A binder for this site on the TerB family tellurite resistance protein of a Saprospiraceae bacterium faces a mixed chemical problem: a largely helical surface where aromatic side chains lie among many carboxylates.

Target sequence: MNKQRKPEAFYQKLAYLFYAVADADGKVEKKELVKLHEEVLAIWKAIDDSVDEFNTDLSFEIEAVFDWLEENQFSYKDALTEFKDYALEHRSLFDAEIRSKIMHTCRELAGVYRSISLQEENILHDIDRFLEIL

Starting minibinder, 93 residues: SKTKRKIEKLLKQVEELVEEIKKAETREEIRKIISKLKYLVEKALRIKGIDKGIVKSIKKVLEGNPPDDISKEEASLKIHRLKGVVKFALQQQ

Co-folded model of the target and the binder:
């Protein structure tokens, strides 16, 4: 399978998805921000670095866009829709490996506290089913 | 716009710093690069017209105040974090 260079928009739309998960129950907590940073360093920076150093660490835009969405009180449902629309238009960017990494990060964000809310369970299920049909 | 041009200039300066950290071989070189990073963060925070959410992200670059013995790898991560934020700031113009 050919590794495809991920455009800047790919990382930006991931932020919409991760924001939707984090905000699904009505607020973003500091623990979720810390977890997101950890996921960027461990997962998303690695895929960014593995392609080309030419345009450098686009993965850090995930956090910048997330902060922007949070500050502007963007609707988590609209954010989820923005991600889904992008993914449907760019299916080739979302191979099995990428989809697995996405679900991992979404679950980590939802699981920052000891228990996952019903809203978080519902959004995780929706995302998992969406990614299966890509 | 005047804000857009300031952000473009800032991005070029951050890109230069990325090249400097790649070449750094000594503790002194890394310290000088961190001093330049601090200067660029302060310069970024003085640019008017940047969205408050993005300003928050710029402030996070130096959160925890880099130690004198910061590794080359950690210094590089901070510089690349600033680069990502500045690229997004430019796009929002």
């Amino acid at each position: 399978m050919n590794k495809q260079r991920k455009p800047e928009a790919f990382y930006q739309k991931l932020a919409y998805l991760f924001y939707a998960v984090a905000d699904a129950d009505g607020k973003v907590e500091k623990k979720e921000l810390v977890k997101l940073h950890e996921e960027v360093l461990a997962i998303w920076k690695a895929i960014d670095d593995s392609v080309d150093e030419f345009n450098t660490d686009l993965s850090f835009e995930i956090e910048a866009v997330f902060d922007w969405l949070e500050e502007n009180q963007f609707s988590y449902k609209d954010a989820l829709t923005e991600f889904k629309d992008y993914a449907l238009e760019h299916r080739s960017l979302f191979d099995a490996e990428i989809r697995s990494k996405i679900m991992h990060t979404c679950r980590e964000l939802a699981g920052v506290y000891r228990s996952i809310s019903l809203q978080e369970e519902n959004i995780l299920h929706d995302i998992d089913r969406f990614l299966e049909i890509l | 716009s005047k804000t857009k041009r300031k952000i473009e200039k800032l991005l070029k300066q951050v890109e230069e710093l990325v090249e400097e950290i790649k070449k750094a071989e000594t503790r002194e070189e890394i310290r000088k690069i961190i001093s330049k990073l601090k200067y660029l963060v302060e310069k970024a925070l003085r640019i008017k017209g940047i969205d408050k959410g993005i300003v928050k992200s710029i402030k996070k670059v130096l959160e925890g105040n880099p130690p004198d013995d910061i590794s080359k790898e950690e210094a590089s991560l901070k510089i690349h974090r600033l680069k990502g934020v500045v690229k997004f700031a430019l796009q929002q113009q």

The binder initially uses mainly helix 3 to meet target Asp67 and Glu71, and helix 4 to cover target Phe60 and Trp68. All structures and binding effects here are model predictions, and experiments might disagree. Each variant makes replacements in the incumbent, the best binder so far.

The first variant changes lysine 60 to arginine in helix 3, where it pairs with target Asp67. Carrying this replacement, the binder forms a stronger predicted interaction and becomes the incumbent. The salt bridge persists, perhaps better served by a guanidinium, and binder Arg81 gains a hydrogen bond to target His37.

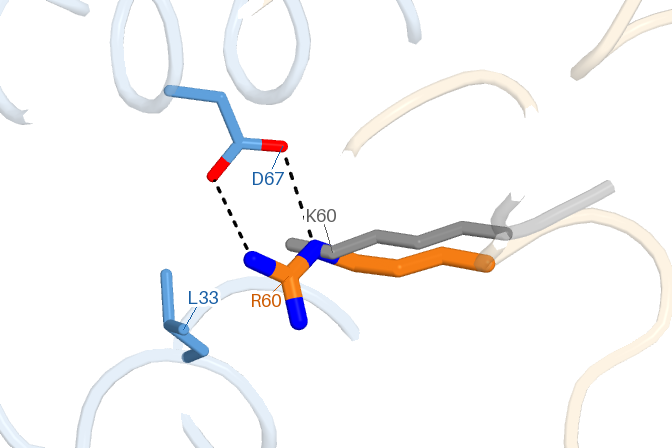
Lysine 60 (gray) to arginine (orange), with target Leu33 and Asp67 (blue). In every panel, a dashed line is a polar contact in that particular model; some don't hold up in repeat predictions, and the text doesn't count them.

Next come lysine 22 to tryptophan, in helix 1 against target Phe54, and arginine 81 to serine, in helix 4 against target His37, Phe60 and Glu63. Under both, predicted affinity drops sharply. No reliable pose emerges; losing arginine's salt bridge and packing is a plausible but unisolated cause.

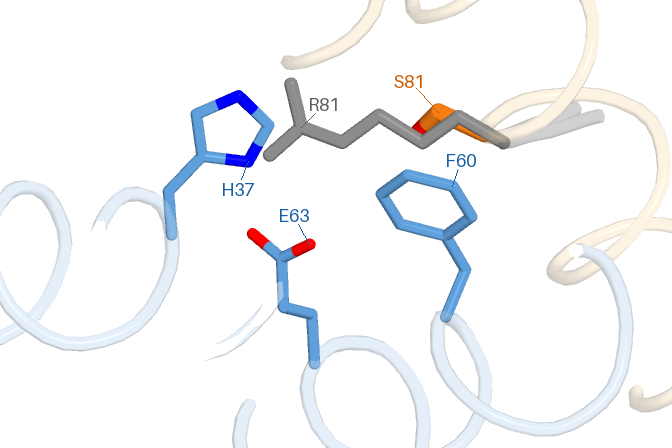
Arginine 81 to serine, with target His37, Phe60 and Glu63.

Aspartate 51 to asparagine, in a loop touching target Trp68 and Asn72, accompanies histidine 80 to alanine, in helix 4 against target Thr56 and Phe60. Together they seem to enhance computed affinity, and both are carried forward. Asn51 keeps its contacts, Ala80 retains Phe60, and binder Ile21 and Lys72 reach target Phe54. Less negative charge or less bulk may allow closer seating.

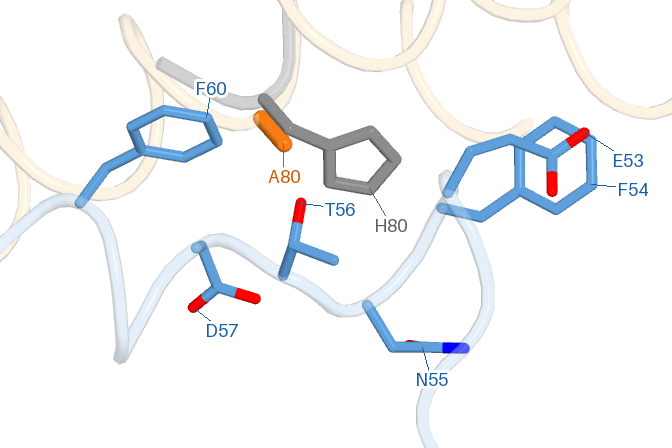
Histidine 80 to alanine, with target Phe54, Thr56 and Phe60.

Serine 76 to leucine and leucine 77 to glutamate alter helix 4, the former at target Phe54, the latter at target Lys45 and Phe60. The modelled interaction roughly matches that of the incumbent, which stays. Glu77 pairs with Lys45, possibly offsetting its lost Phe60 contact and the departure of binder Ile21 and Lys72 from Phe54.

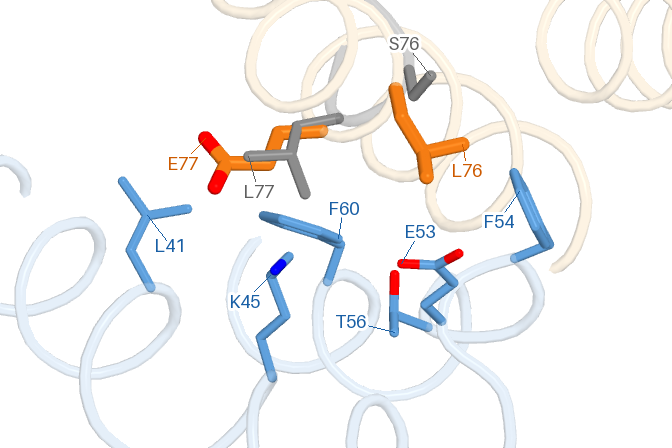
Serine 76 to leucine and leucine 77 to glutamate, with target Lys45, Phe54 and Phe60.

Binder Gly53, in helix 3, grazes target Asp67, Trp68 and Glu71. Under glycine 53 to tyrosine, predicted affinity falls steeply. The complex has no dependable pose, suggesting there is no room for a ring.

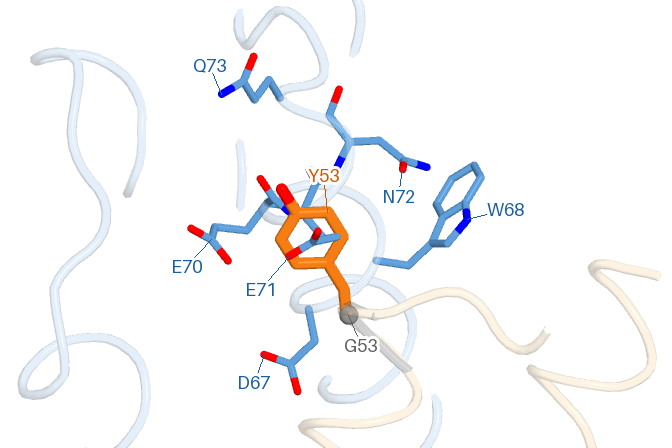
Glycine 53 to tyrosine, overlaid on the incumbent's pose, with target Asp67, Trp68 and Glu71.

Binder Lys56, also in helix 3, bridges target Glu70 and Glu71. Lysine 56 to arginine seems to leave computed affinity intact and is not adopted. Arginine pairs only with Glu71, so one bridge may suffice.

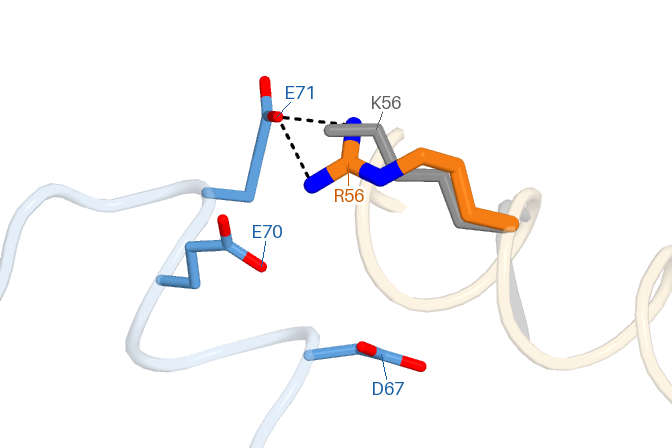
Lysine 56 to arginine, with target Glu70 and Glu71.

Phenylalanine 88 to isoleucine replaces a helix 4 ring resting on target Ala64, Val65 and Trp68. This binder's predicted interaction is far weaker than the incumbent's. Ile88 touches target Phe60 instead; the shorter, branched chain probably cannot span the original patch.

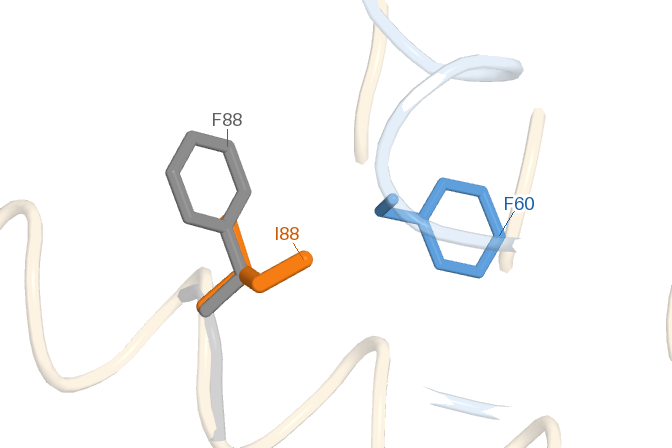
Phenylalanine 88 to isoleucine, the incumbent overlaid on the variant's pose, with target Phe60.

Glycine 53 to lysine revisits the position skimming target Asp67, Trp68 and Glu71. Under it, expected affinity plunges. Again no credible pose results, although the charge suits the neighboring acids, which points to crowding.

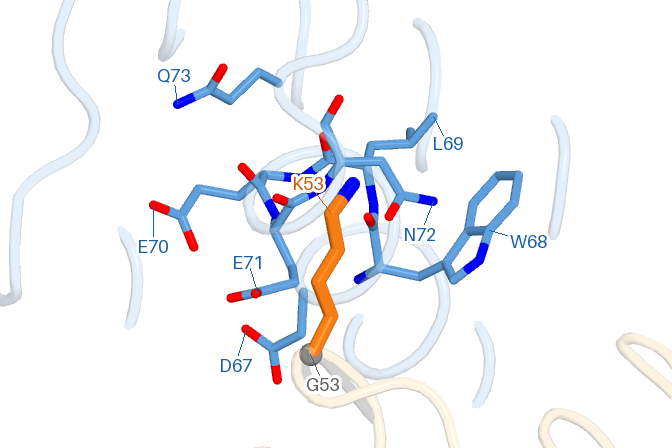
Glycine 53 to lysine, overlaid on the incumbent's pose, with target Asp67, Trp68 and Glu71.

Leucine 77 to methionine, at target Lys45 and Phe60, joins phenylalanine 88 to tyrosine, on the target's Trp68 patch. The pair seems to diminish predicted affinity. Both keep their contacts, Met77 adding target Leu41 and Tyr88 target Gln12. The contacts leave the decline unexplained, though burying a hydroxyl could be costly.

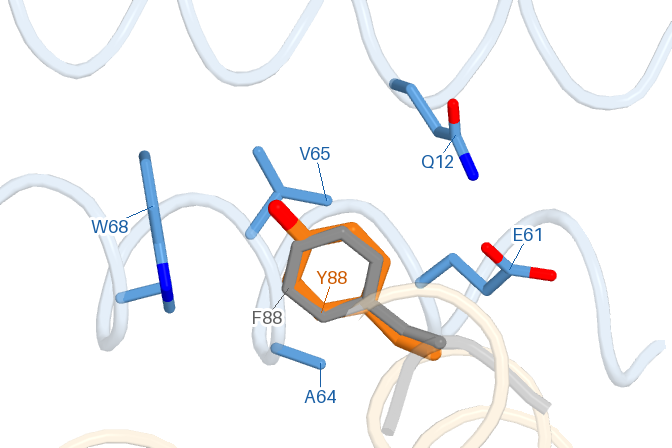
Phenylalanine 88 to tyrosine, with target Gln12, Ala64, Val65 and Trp68.

Binder Ile21, in helix 1, touches target Phe54, while binder Lys87, in helix 4, pairs with target Asp57. Carrying isoleucine 21 to valine and lysine 87 to leucine, the binder forms a much weaker modelled interaction. Val21 makes no lasting contact and Leu87 forfeits the salt bridge; either loss could matter.

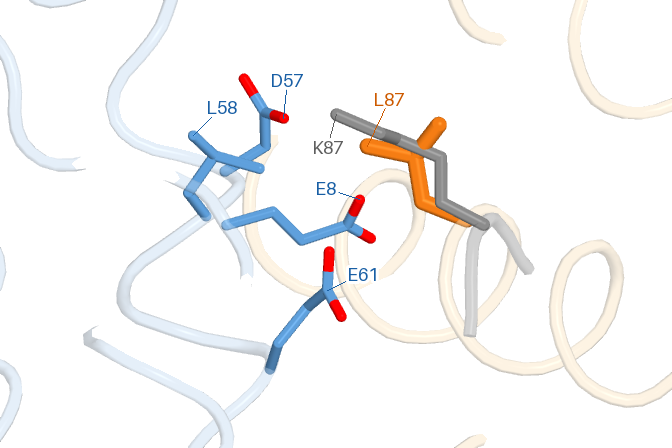
Lysine 87 to leucine, with target Asp57, Leu58 and Glu61.

In helix 3, binder Ser57 touches target Ala64 and hydrogen-bonds to target Asp67. Under serine 57 to tyrosine, computed affinity goes far down. The pose shifts and Tyr57 meets target Leu58 and Phe60, presumably because it cannot fit serine's space.

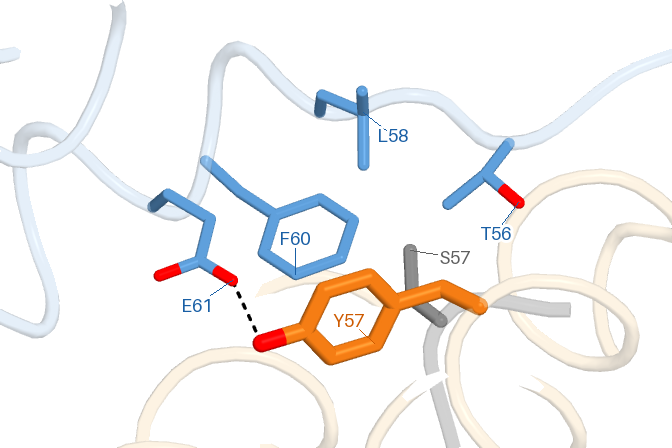
Serine 57 to tyrosine, the incumbent overlaid on the variant's pose, with target Leu58 and Phe60.

Asparagine 51 to lysine, at target Trp68 and Asn72, comes with glutamate 73 to lysine, where helix 4 brushes target Glu53. They seem to diminish predicted affinity greatly. Lys73 packs against Glu53, but the Asn72 hydrogen bond disappears and binder Ile54 and Gln92 leave Trp68. Added positive charge apparently cannot compensate.

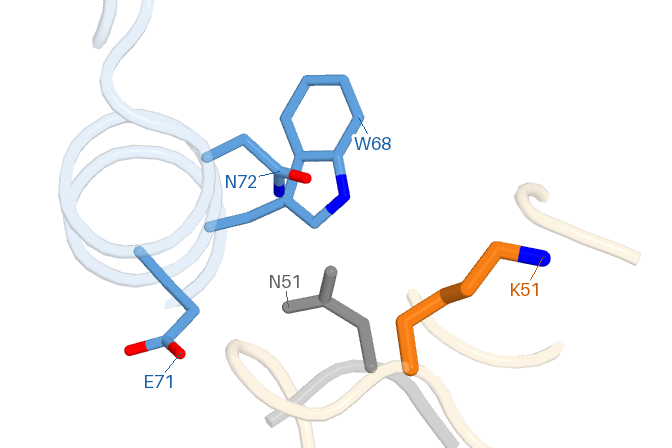
Asparagine 51 to lysine, with target Trp68, Glu71 and Asn72.

Binder Gly84, in helix 4, lightly contacts target Asp57 and Glu61. With glycine 84 to alanine, the modelled interaction is far weaker than the incumbent's. The methyl meets both acids and target Phe60, while binder Ile21 and Ser57 lose packing, as though it wedges the partners apart.

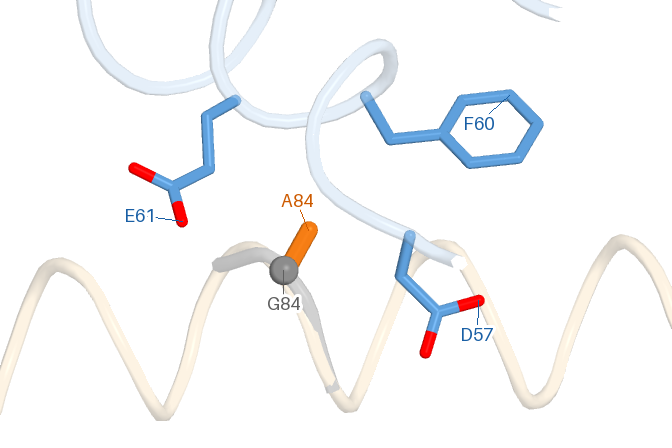
Glycine 84 to alanine, with target Asp57, Phe60 and Glu61.

Leucine 77 to tyrosine changes the residue against target Lys45 and Phe60. Predicted affinity holds about steady, and the incumbent remains. Tyr77 keeps both contacts, hydrogen-bonds to Lys45 and reaches target Glu53, suggesting spare room that is little rewarded when filled.

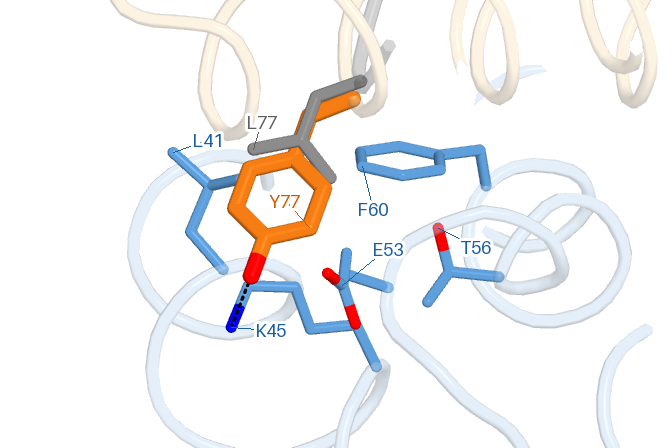
Leucine 77 to tyrosine, with target Lys45, Glu53 and Phe60.

Arginine 81 to valine and lysine 87 to arginine replace the salt-bridge partners of target Glu63 and Asp57, respectively. They seem to diminish computed affinity severely. No trustworthy pose is found. Since position 87 keeps its charge, losing Arg81 is the likelier cause, though unproven.

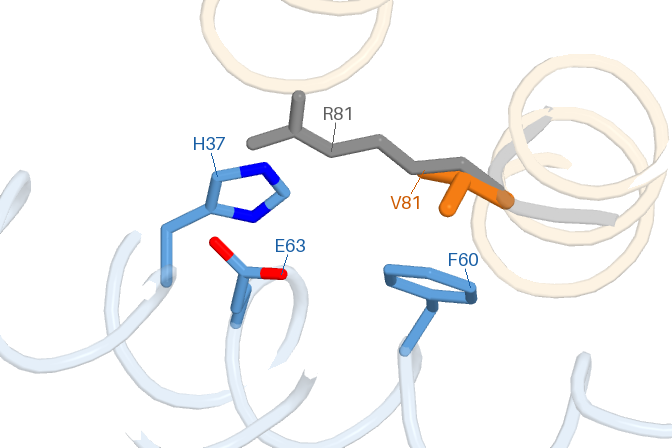
Arginine 81 to valine, overlaid on the incumbent's pose, with target His37, Phe60 and Glu63.

Lysine 83 to leucine and glycine 84 to threonine alter helix 4 neighbors facing target Asp57. Carrying them, the binder forms a much weaker predicted interaction. Leu83 meets target Thr56 and Thr84 hydrogen-bonds to Asp57's backbone, but binder Ile21, Ser57 and Lys72 lose packing. The resemblance to Ala84 suggests crowding again.

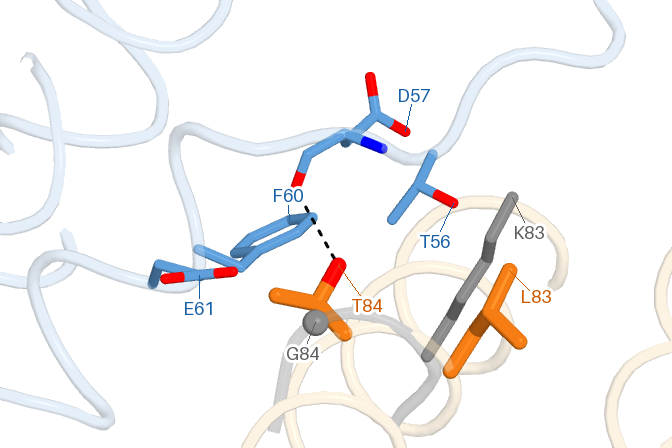
Lysine 83 to leucine and glycine 84 to threonine, with target Thr56, Asp57, Phe60 and Glu61.

Binder Arg60 pairs with target Asp67, and binder Arg81 with target Glu63. Under arginine 60 to leucine and arginine 81 to leucine, expected affinity drops heavily. The binder docks differently, Leu60 on target Thr56 and Leu81 on target Glu61, implying that one or both bridges help set its position.

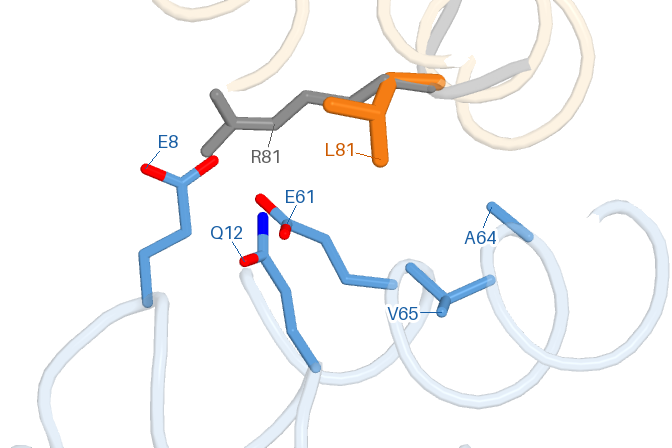
Arginine 81 to leucine, the incumbent overlaid on the variant's pose, with target Glu61, Ala64 and Val65.

Lysine 52 to arginine, in helix 3 against target Glu71, accompanies leucine 77 to lysine, at target Lys45 and Phe60. The replacements seem to diminish modelled affinity. Arg52 keeps its contact, whereas Lys77 loses Phe60 and remains beside Lys45, where like charges may repel.

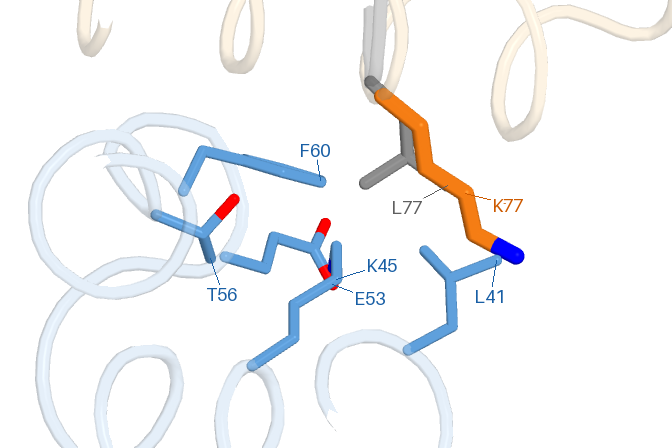
Leucine 77 to lysine, with target Lys45 and Phe60.

Binder Asn51 hydrogen-bonds to target Asn72, and binder Lys87 pairs with target Asp57. Carrying asparagine 51 to threonine and lysine 87 to tyrosine, the binder is predicted to interact far more weakly. Without a reliable pose, contacts cannot say which replacement is responsible.

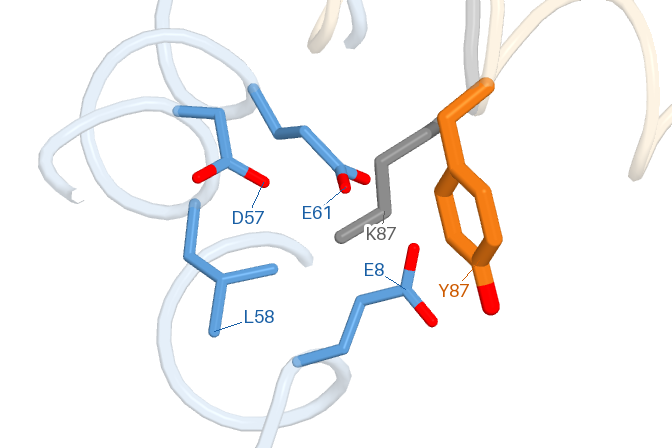
Lysine 87 to tyrosine, overlaid on the incumbent's pose, with target Asp57, Leu58 and Glu61.

The best design overall combines lysine 60 to arginine, aspartate 51 to asparagine and histidine 80 to alanine. It has a confidently modelled interface and is predicted to bind far better than the start.

Final sequence: SKTKRKIEKLLKQVEELVEEIKKAETREEIRKIISKLKYLVEKALRIKGINKGIVKSIKRVLEGNPPDDISKEEASLKIARLKGVVKFALQQQ

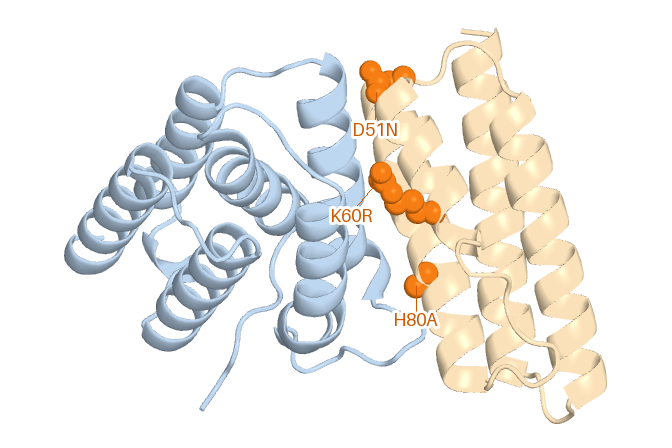
The final complex, target pale blue and binder pale orange, with side chains differing from the start as orange spheres.

The predictions favor a binder with positive charges placed opposite particular acids: its Arg81 at target Glu63, Arg60 at target Asp67, Lys87 at target Asp57, and lysine or arginine 56 at target Glu71. Support for Arg81 and Lys87 comes only from paired replacements. They also favor covering the aromatics, with binder Phe88 and Asn51 at target Trp68, binder Ala80 at target Phe60, and binder Ile21 at target Phe54.

Close approach appears equally important, favoring glycine at binder positions 53 and 84 and a small hydrogen-bonding serine at 57. Binder position 77 is more permissive, accepting leucine or tyrosine, though lysine is suspect. The changes to avoid, on these predictions, are adding bulk at the tight positions, removing the ring at 88, and trading the salt bridges or the Asn51 hydrogen bond for extra packing.